Side-chain edits in a minibinder against a bacterial J domain-containing protein

The binder covers a largely helical surface of a bacterial J domain-containing protein: a hydrophobic strip bordered by charged side chains, a neighbouring helix and a glycine-rich loop. The structures and binding effects here are all model predictions, so experiments might show otherwise.

Target: MICWKCHERLSSLRCASCGALVPPPAQPELFGALGLDRRYHVEAEAIDGAWRRRSKDTHPDRFASASAVERRMALQWTATLNEARRVLRDPVTRAWYLATGKPHPAESGGPKLSPEFLEEIFELRMAAEDTPGAVRDTAAQLRARLDADLEDLFSRWERGEGDLSPVPERLSRLKYVDNLLRELPA

Starting binder: QSSSLSSSESKEERIEALVERLGRKGANPDEIRKIISFLAFFSDDSNAEDLAFLARLAERYLSQ

Predicted complex (target, then binder):
Amino acid sequence: MICWKCHERLSSLRCASCGALVPPPAQPELFGALGLDRRYHVEAEAIDGAWRRRSKDTHPDRFASASAVERRMALQWTATLNEARRVLRDPVTRAWYLATGKPHPAESGGPKLSPEFLEEIFELRMAAEDTPGAVRDTAAQLRARLDADLEDLFSRWERGEGDLSPVPERLSRLKYVDNLLRELPA
Amino acid sequence: QSSSLSSSESKEERIEALVERLGRKGANPDEIRKIISFLAFFSDDSNAEDLAFLARLAERYLSQ
Repeated sequence: MICWKCHERLSSLRCASCGALVPPPAQPELFGALGLDRRYHVEAEAIDGAWRRRSKDTHPDRFASASAVERRMALQWTATLNEARRVLRDPVTRAWYLATGKPHPAESGGPKLSPEFLEEIFELRMAAEDTPGAVRDTAAQLRARLDADLEDLFSRWERGEGDLSPVPERLSRLKYVDNLLRELPA
Repeated sequence: QSSSLSSSESKEERIEALVERLGRKGANPDEIRKIISFLAFFSDDSNAEDLAFLARLAERYLSQ
């Protein structure tokens, strides 16, 4: 909000009055780093546009003759902006990030899935070499249902209805279904 | 990678134990290979209880 160096009101990451850089947060929120609202429904072009605008303000070349502190801030901003673009451009890592604060499943392996789902995936994998067309059709239907569930969860959440707690389980299911589809004969 | 996994079974240890049991029972080596490929297909970030359940399904499938 206020420049730390000259106390003028800020409209960007670099002060228009004195050129001082807003200090990067230690634990950045990735949508906020790009100046975007936290939403699932965002176009890749909007992510790229926000990234380009913010990168111009923080580019290390602008601070080559600045203090060591300001040069480090510029490098930290560049890394943060590049991470925000990478994570938020991909719908799956975006979904993980929104639901959990991390772009990937937890190292513990994600939530436990239902026995019924695991049985279905196992049976499809065992049938894949014998009836690949039928398996592909069934897996594609599972994929489409998961997409619709995730779409509904995020749409409701964006209206202030419900939360994203079911999302990690759905994303974990999606991983199994997508792996199956990739392994099927063409 | 490390011996620190000795207090709980890793994915690799569960798969090795399955292979040994099925080999001792005379299960078809090609079917064992298909099951190992399936179980290895899931990354280390899969839930350990889910992997254990899938291993039990594999044993049932091969026993027919």

At the start, the binder's second and third helices lie over the target's Leu118, Phe122 and Met126, with the end of the second reaching Lys175 and Tyr176. Residues numbered above 100 belong to the target, and lower ones to the binder unless stated. Each trial edits the best design so far, called the parent.

The first trial is L57Y, and its predicted effect on affinity is beneficial. In the third helix, Leu57 rests against the target's Glu119 and Phe122. Tyrosine keeps both contacts and also reaches Glu123, forming a hydrogen bond. A ring with a polar tip probably suits this boundary between hydrophobic and acidic surface. This design becomes the parent.

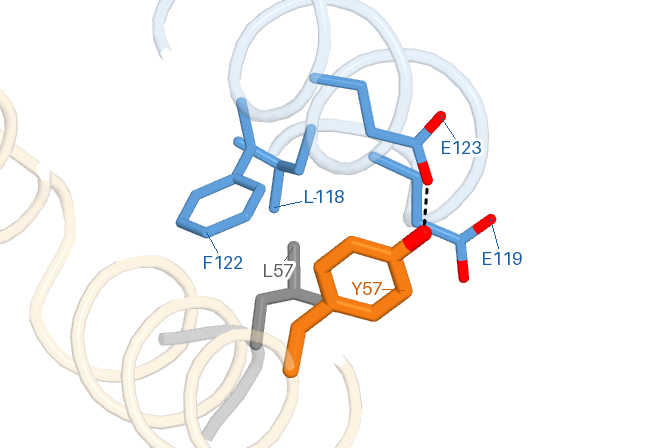
L57Y near target Leu118, Glu119, Phe122 and Glu123, with the old side chain gray, the new one orange and target residues blue. Only one of the repeated predictions is pictured each time, with dashes for its possible hydrogen bonds; only those that persist from model to model count as bonds in the text.

Next come I35V and F38T, which together seem to hurt predicted binding. Both shrink side chains in the second helix. Val35 still meets Phe122 and Met126, but Thr38 only grazes the target where Phe38 lay against Ile121, Phe122 and Arg125. The binder shifts, gaining salt bridges from Arg14 while losing the one between Arg33 and Glu129. The parent stays.

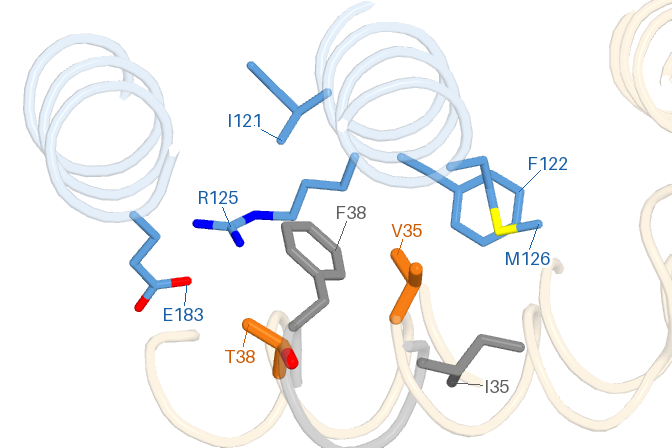
I35V and F38T with target Ile121, Phe122, Arg125 and Met126.

With R33V and Y57N, the modelled interface is likely far worse than the parent's. Valine cannot replace the salt bridge from Arg33 to Glu129, and asparagine lacks the reach and ring of Tyr57. Removing both may be too much, but the model finds no reliable placement, so the new contacts are unknown. Both edits are dropped.

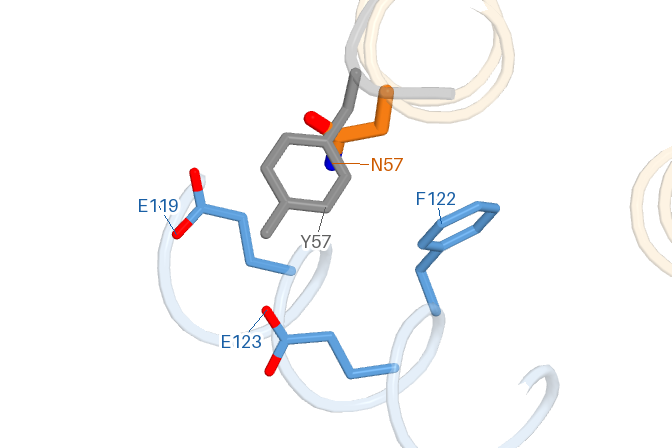
Y57N with target Glu119, Phe122 and Glu123.

After R14L and F38T, predicted binding improves. Position 14, in the first helix, has no lasting target contact with either side chain. Thr38 now sits against Phe122, Arg125 and Met126, and nearby Phe41 gains contacts with Arg125, Tyr176 and Leu180. The smaller threonine may let that ring settle in, though F38T fared differently alongside I35V, and neither edit here can take sole credit. Both go into the parent.

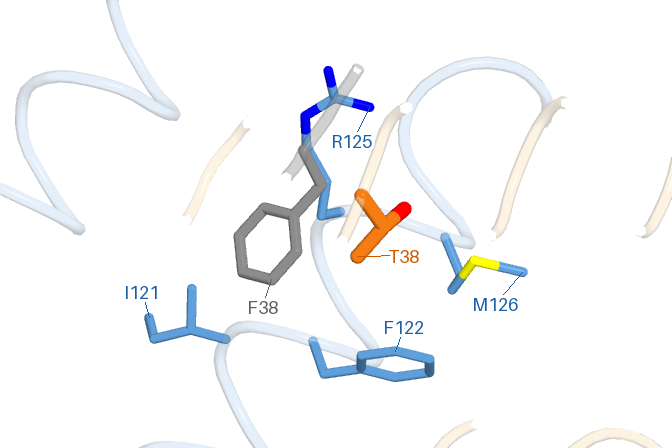
F38T with target Ile121, Phe122, Arg125 and Met126.

For F41L with D50T, the model expects binding to fall. Phe41 spans two target helices, touching Ile121, Arg125, Tyr176, Asn179, Leu180 and Glu183, whereas leucine retains only Arg125. In the third helix, Thr50 keeps Leu118 but gives up the aspartate's contact with Lys112 and its hydrogen bond to the Leu113 backbone. Either loss could be responsible, and neither edit is kept.

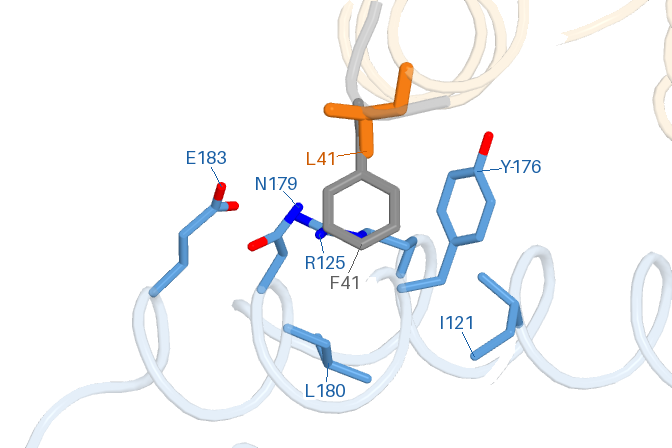
F41L with target Ile121, Arg125, Tyr176, Asn179, Leu180 and Glu183.

The binder is then changed by L39R and D50Q, and what follows is a large predicted impairment. Leu39, in the second helix, only brushes Phe122, while Asp50 holds the target's loop. Arginine brings charge near a hydrophobic patch, and glutamine removes the negative charge beside Lys112. With no trustworthy bound structure, these remain possible explanations only. The parent stands.

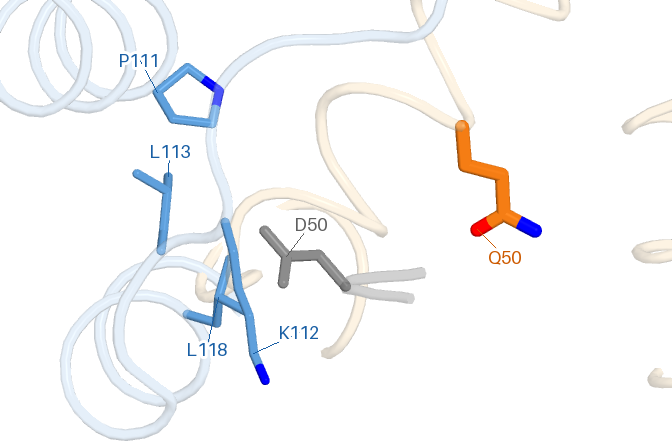
D50Q, with the variant laid onto the parent's pose, near target Pro111, Lys112, Leu113 and Leu118.

The predicted effect of L39E with E49T on affinity is strongly detrimental. Again the model cannot place the binder with confidence. Leu39 and Glu49, early in the third helix, touch Phe122 and Lys112 only lightly, so their contacts hardly explain this. Both charged replacements at 39 fare badly, hinting that leucine supports the binder's own fold, but each has a companion edit. This pair is discarded.

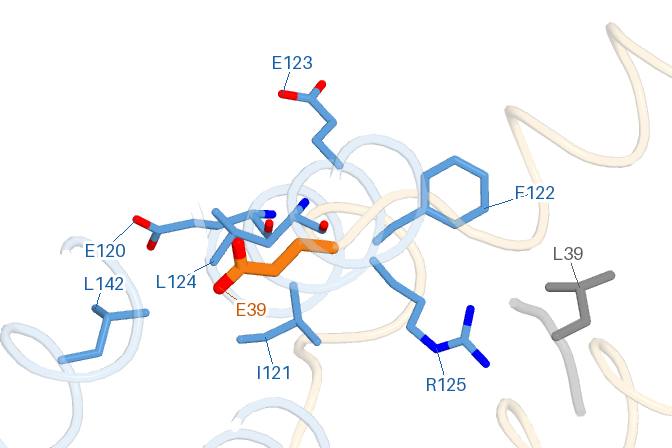
L39E, with the variant laid onto the parent's pose, near target Ile121, Phe122, Glu123 and Arg125.

D45N and L54Y seem to hurt predicted binding severely. Asp45, at the end of the second helix, forms a salt bridge with Lys175 and a backbone hydrogen bond with Gly110. Neutral asparagine loses both, though it still bonds to Asn179. In the third helix, Tyr54 keeps the leucine's contact with Leu118 but loses Phe122, perhaps because the ring fits poorly. The parent is unchanged.

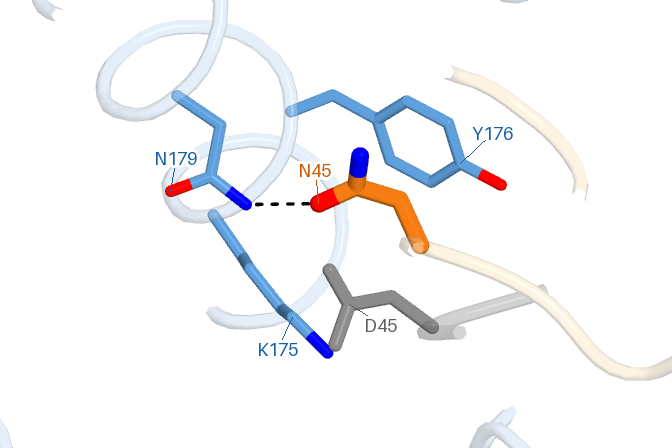
D45N with target Lys175, Tyr176 and Asn179.

F53L with R60Y gives a modelled interface that is likely worse than the parent's. Both lie in the third helix. Phe53 covers Pro115, Leu118 and Glu119, while the smaller leucine reaches only Pro115. Arg60 just skims Glu119, and Tyr60 makes no consistent contact. Reduced coverage at 53 is the more visible explanation, although it is not isolated. Neither is retained.

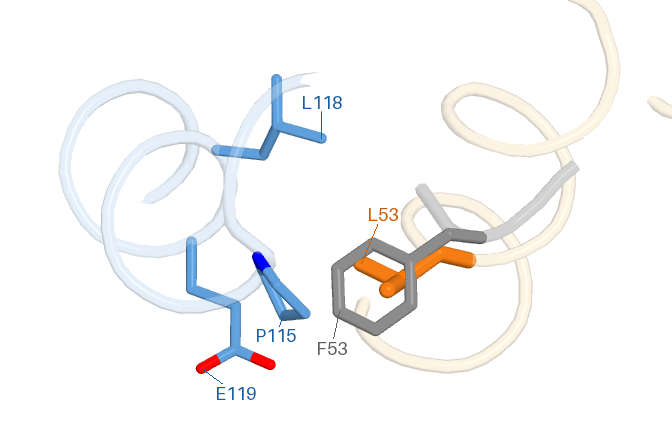
F53L with target Pro115, Leu118 and Glu119.

After Y57N on its own, predicted binding deteriorates. Asparagine loses the tyrosine's contacts with Glu119, Phe122 and Glu123, including the hydrogen bond, and a new salt bridge from Arg60 to Glu119 does not compensate. Polarity alone appears insufficient here, since the side chain must be long enough to reach. Tyr57 stays.

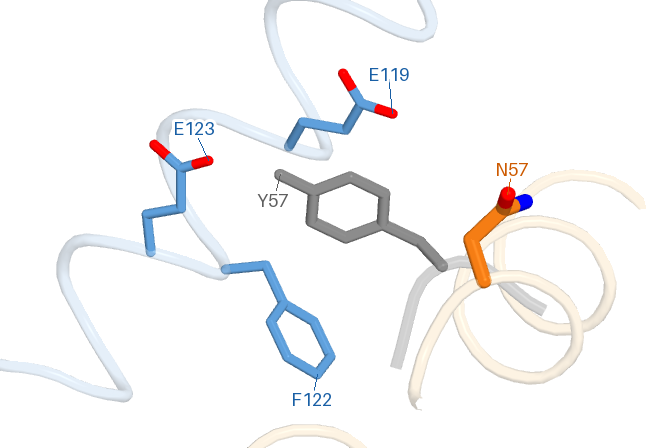
Y57N with target Glu119, Phe122 and Glu123.

For R33L and F41Y, the model expects binding to fall sharply. Leucine at 33 loses the Glu129 salt bridge and no longer engages the target. Tyr41 keeps only Arg125 of the phenylalanine's partners, and Ser37 loses its hydrogen bond to that arginine. The added hydroxyl may not fit between the target's helices, though the lost charge could matter too. Both are set aside.

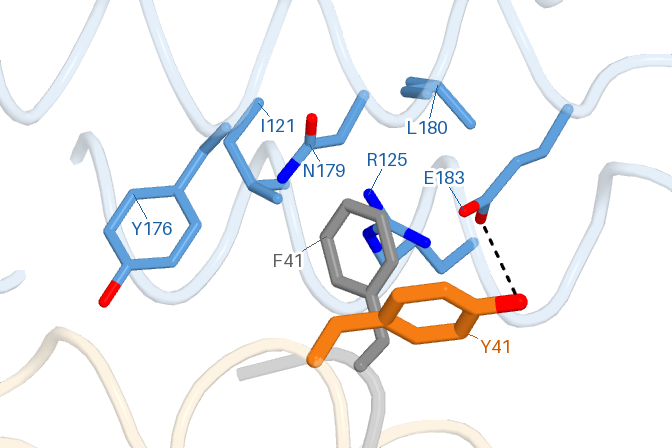
F41Y with target Ile121, Arg125, Tyr176, Asn179, Leu180 and Glu183.

Now the binder is changed by I36V and S46A, and the predicted result is enhanced binding. Position 36, in the second helix, stays clear of the target. Position 46, in the following loop, bonds to Tyr176 through its backbone, which alanine does as readily as serine. The contacts do not explain the gain, and Asp45 even packs less against Lys175. Both edits join the parent.

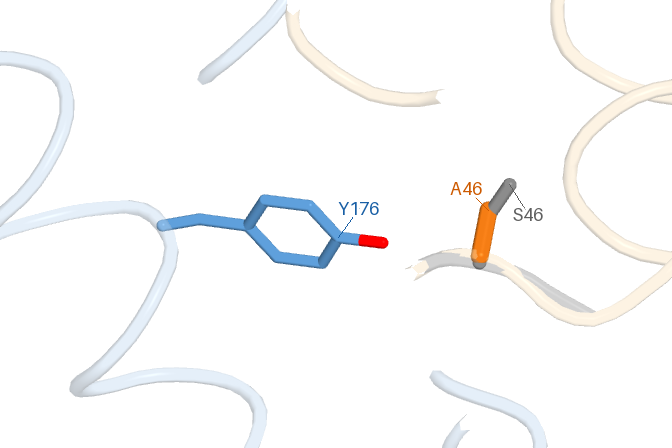
S46A with target Tyr176.

The predicted effect of T38D on affinity is detrimental. Aspartate keeps the threonine's neighbours and adds a salt bridge to Arg125. However, Arg33 and Lys34 lose their salt bridges to Glu129 and Asp130, and Lys34 leaves Met126. Placing a charge against Phe122 and Met126 may also cost more than the new pairing repays. Thr38 stays.

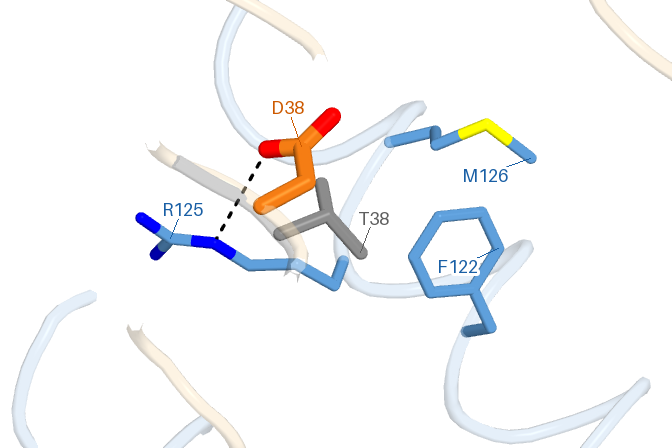
T38D with target Phe122, Arg125 and Met126.

F41L with A58Y seems to do great harm to predicted binding. The binder adopts a different pose, with Leu41 grazing the target's Ala26, Arg72 and Gln76, and Tyr58 meeting the target's Pro23 and Pro24. In the parent, Ala58 of the third helix sits directly against Phe122, so tyrosine may be too bulky there, just as the Phe41 anchor is removed. The parent remains.

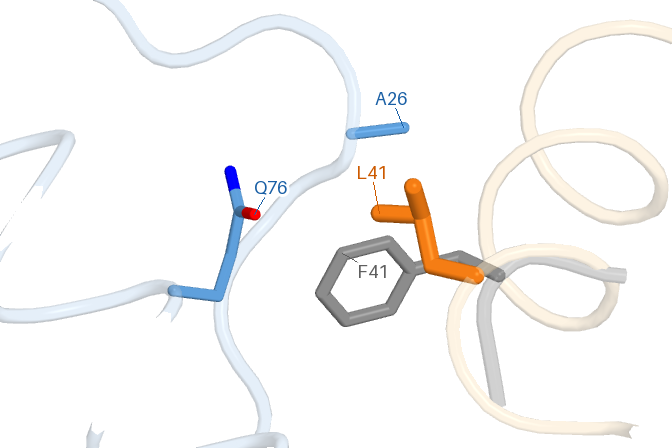
F41L, with the old binder laid onto the new pose, near target Ala26 and Gln76.

With N47Q and E49R, the modelled interface is likely worse than the parent's. Asn47, in the binder's loop, hydrogen bonds to the Gly110 backbone, which the longer glutamine merely brushes. Glu49 by now forms a salt bridge with Lys112, and arginine replaces that attraction with a like charge. Asp45 and Asp50 also lose their hydrogen bonds to the target's loop, suggesting that this whole edge loosens. Neither edit is adopted.

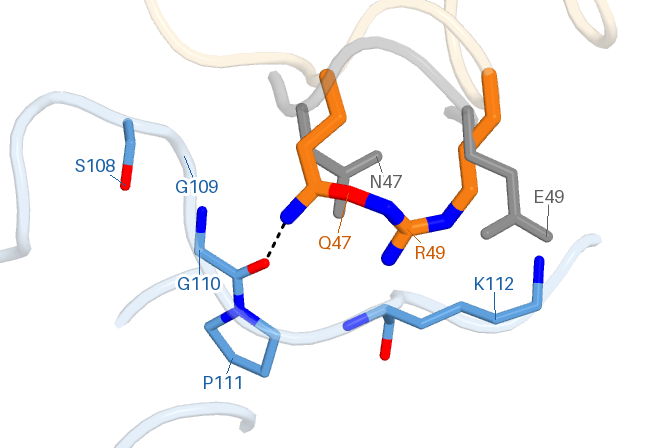
N47Q and E49R with target Gly109, Gly110, Pro111 and Lys112.

The best design overall carries R14L, I36V, F38T, S46A and L57Y. It is predicted to bind far better than the start, with a confidently modelled interface.

Final binder: QSSSLSSSESKEELIEALVERLGRKGANPDEIRKIVSTLAFFSDDANAEDLAFLARYAERYLSQ

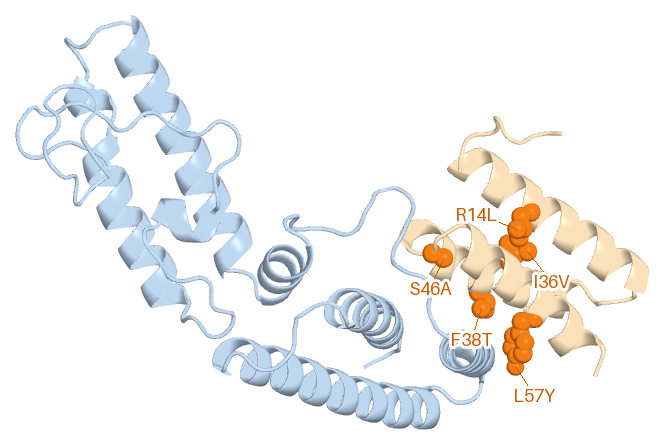
The final complex, with the target pale blue, the binder pale orange and side chains that differ from the start as orange spheres.

For this target, the predictions favor hydrophobic cover over Leu118, Phe122 and Met126, supplied by Ile35, Phe42, Phe53, Leu54, Ala58 and Tyr61, with Phe41 bridging to the helix bearing Tyr176. The clearest single-edit evidence supports tyrosine at 57, whose hydroxyl can reach Glu123, and neutral threonine over aspartate at 38.

Around that core, they favor complementary charges: Arg33 and Lys34 facing Glu129 and Asp130, Asp45 facing Lys175, and Glu49 and Asp50 beside Lys112, with Asn47 holding the loop's backbone. They disfavor asparagine at 57 and, on the less certain evidence of paired edits, leucine or tyrosine at 41, leucine at 53, tyrosine at 54 or 58, charge at 39, and removing or reversing the charges around the rim.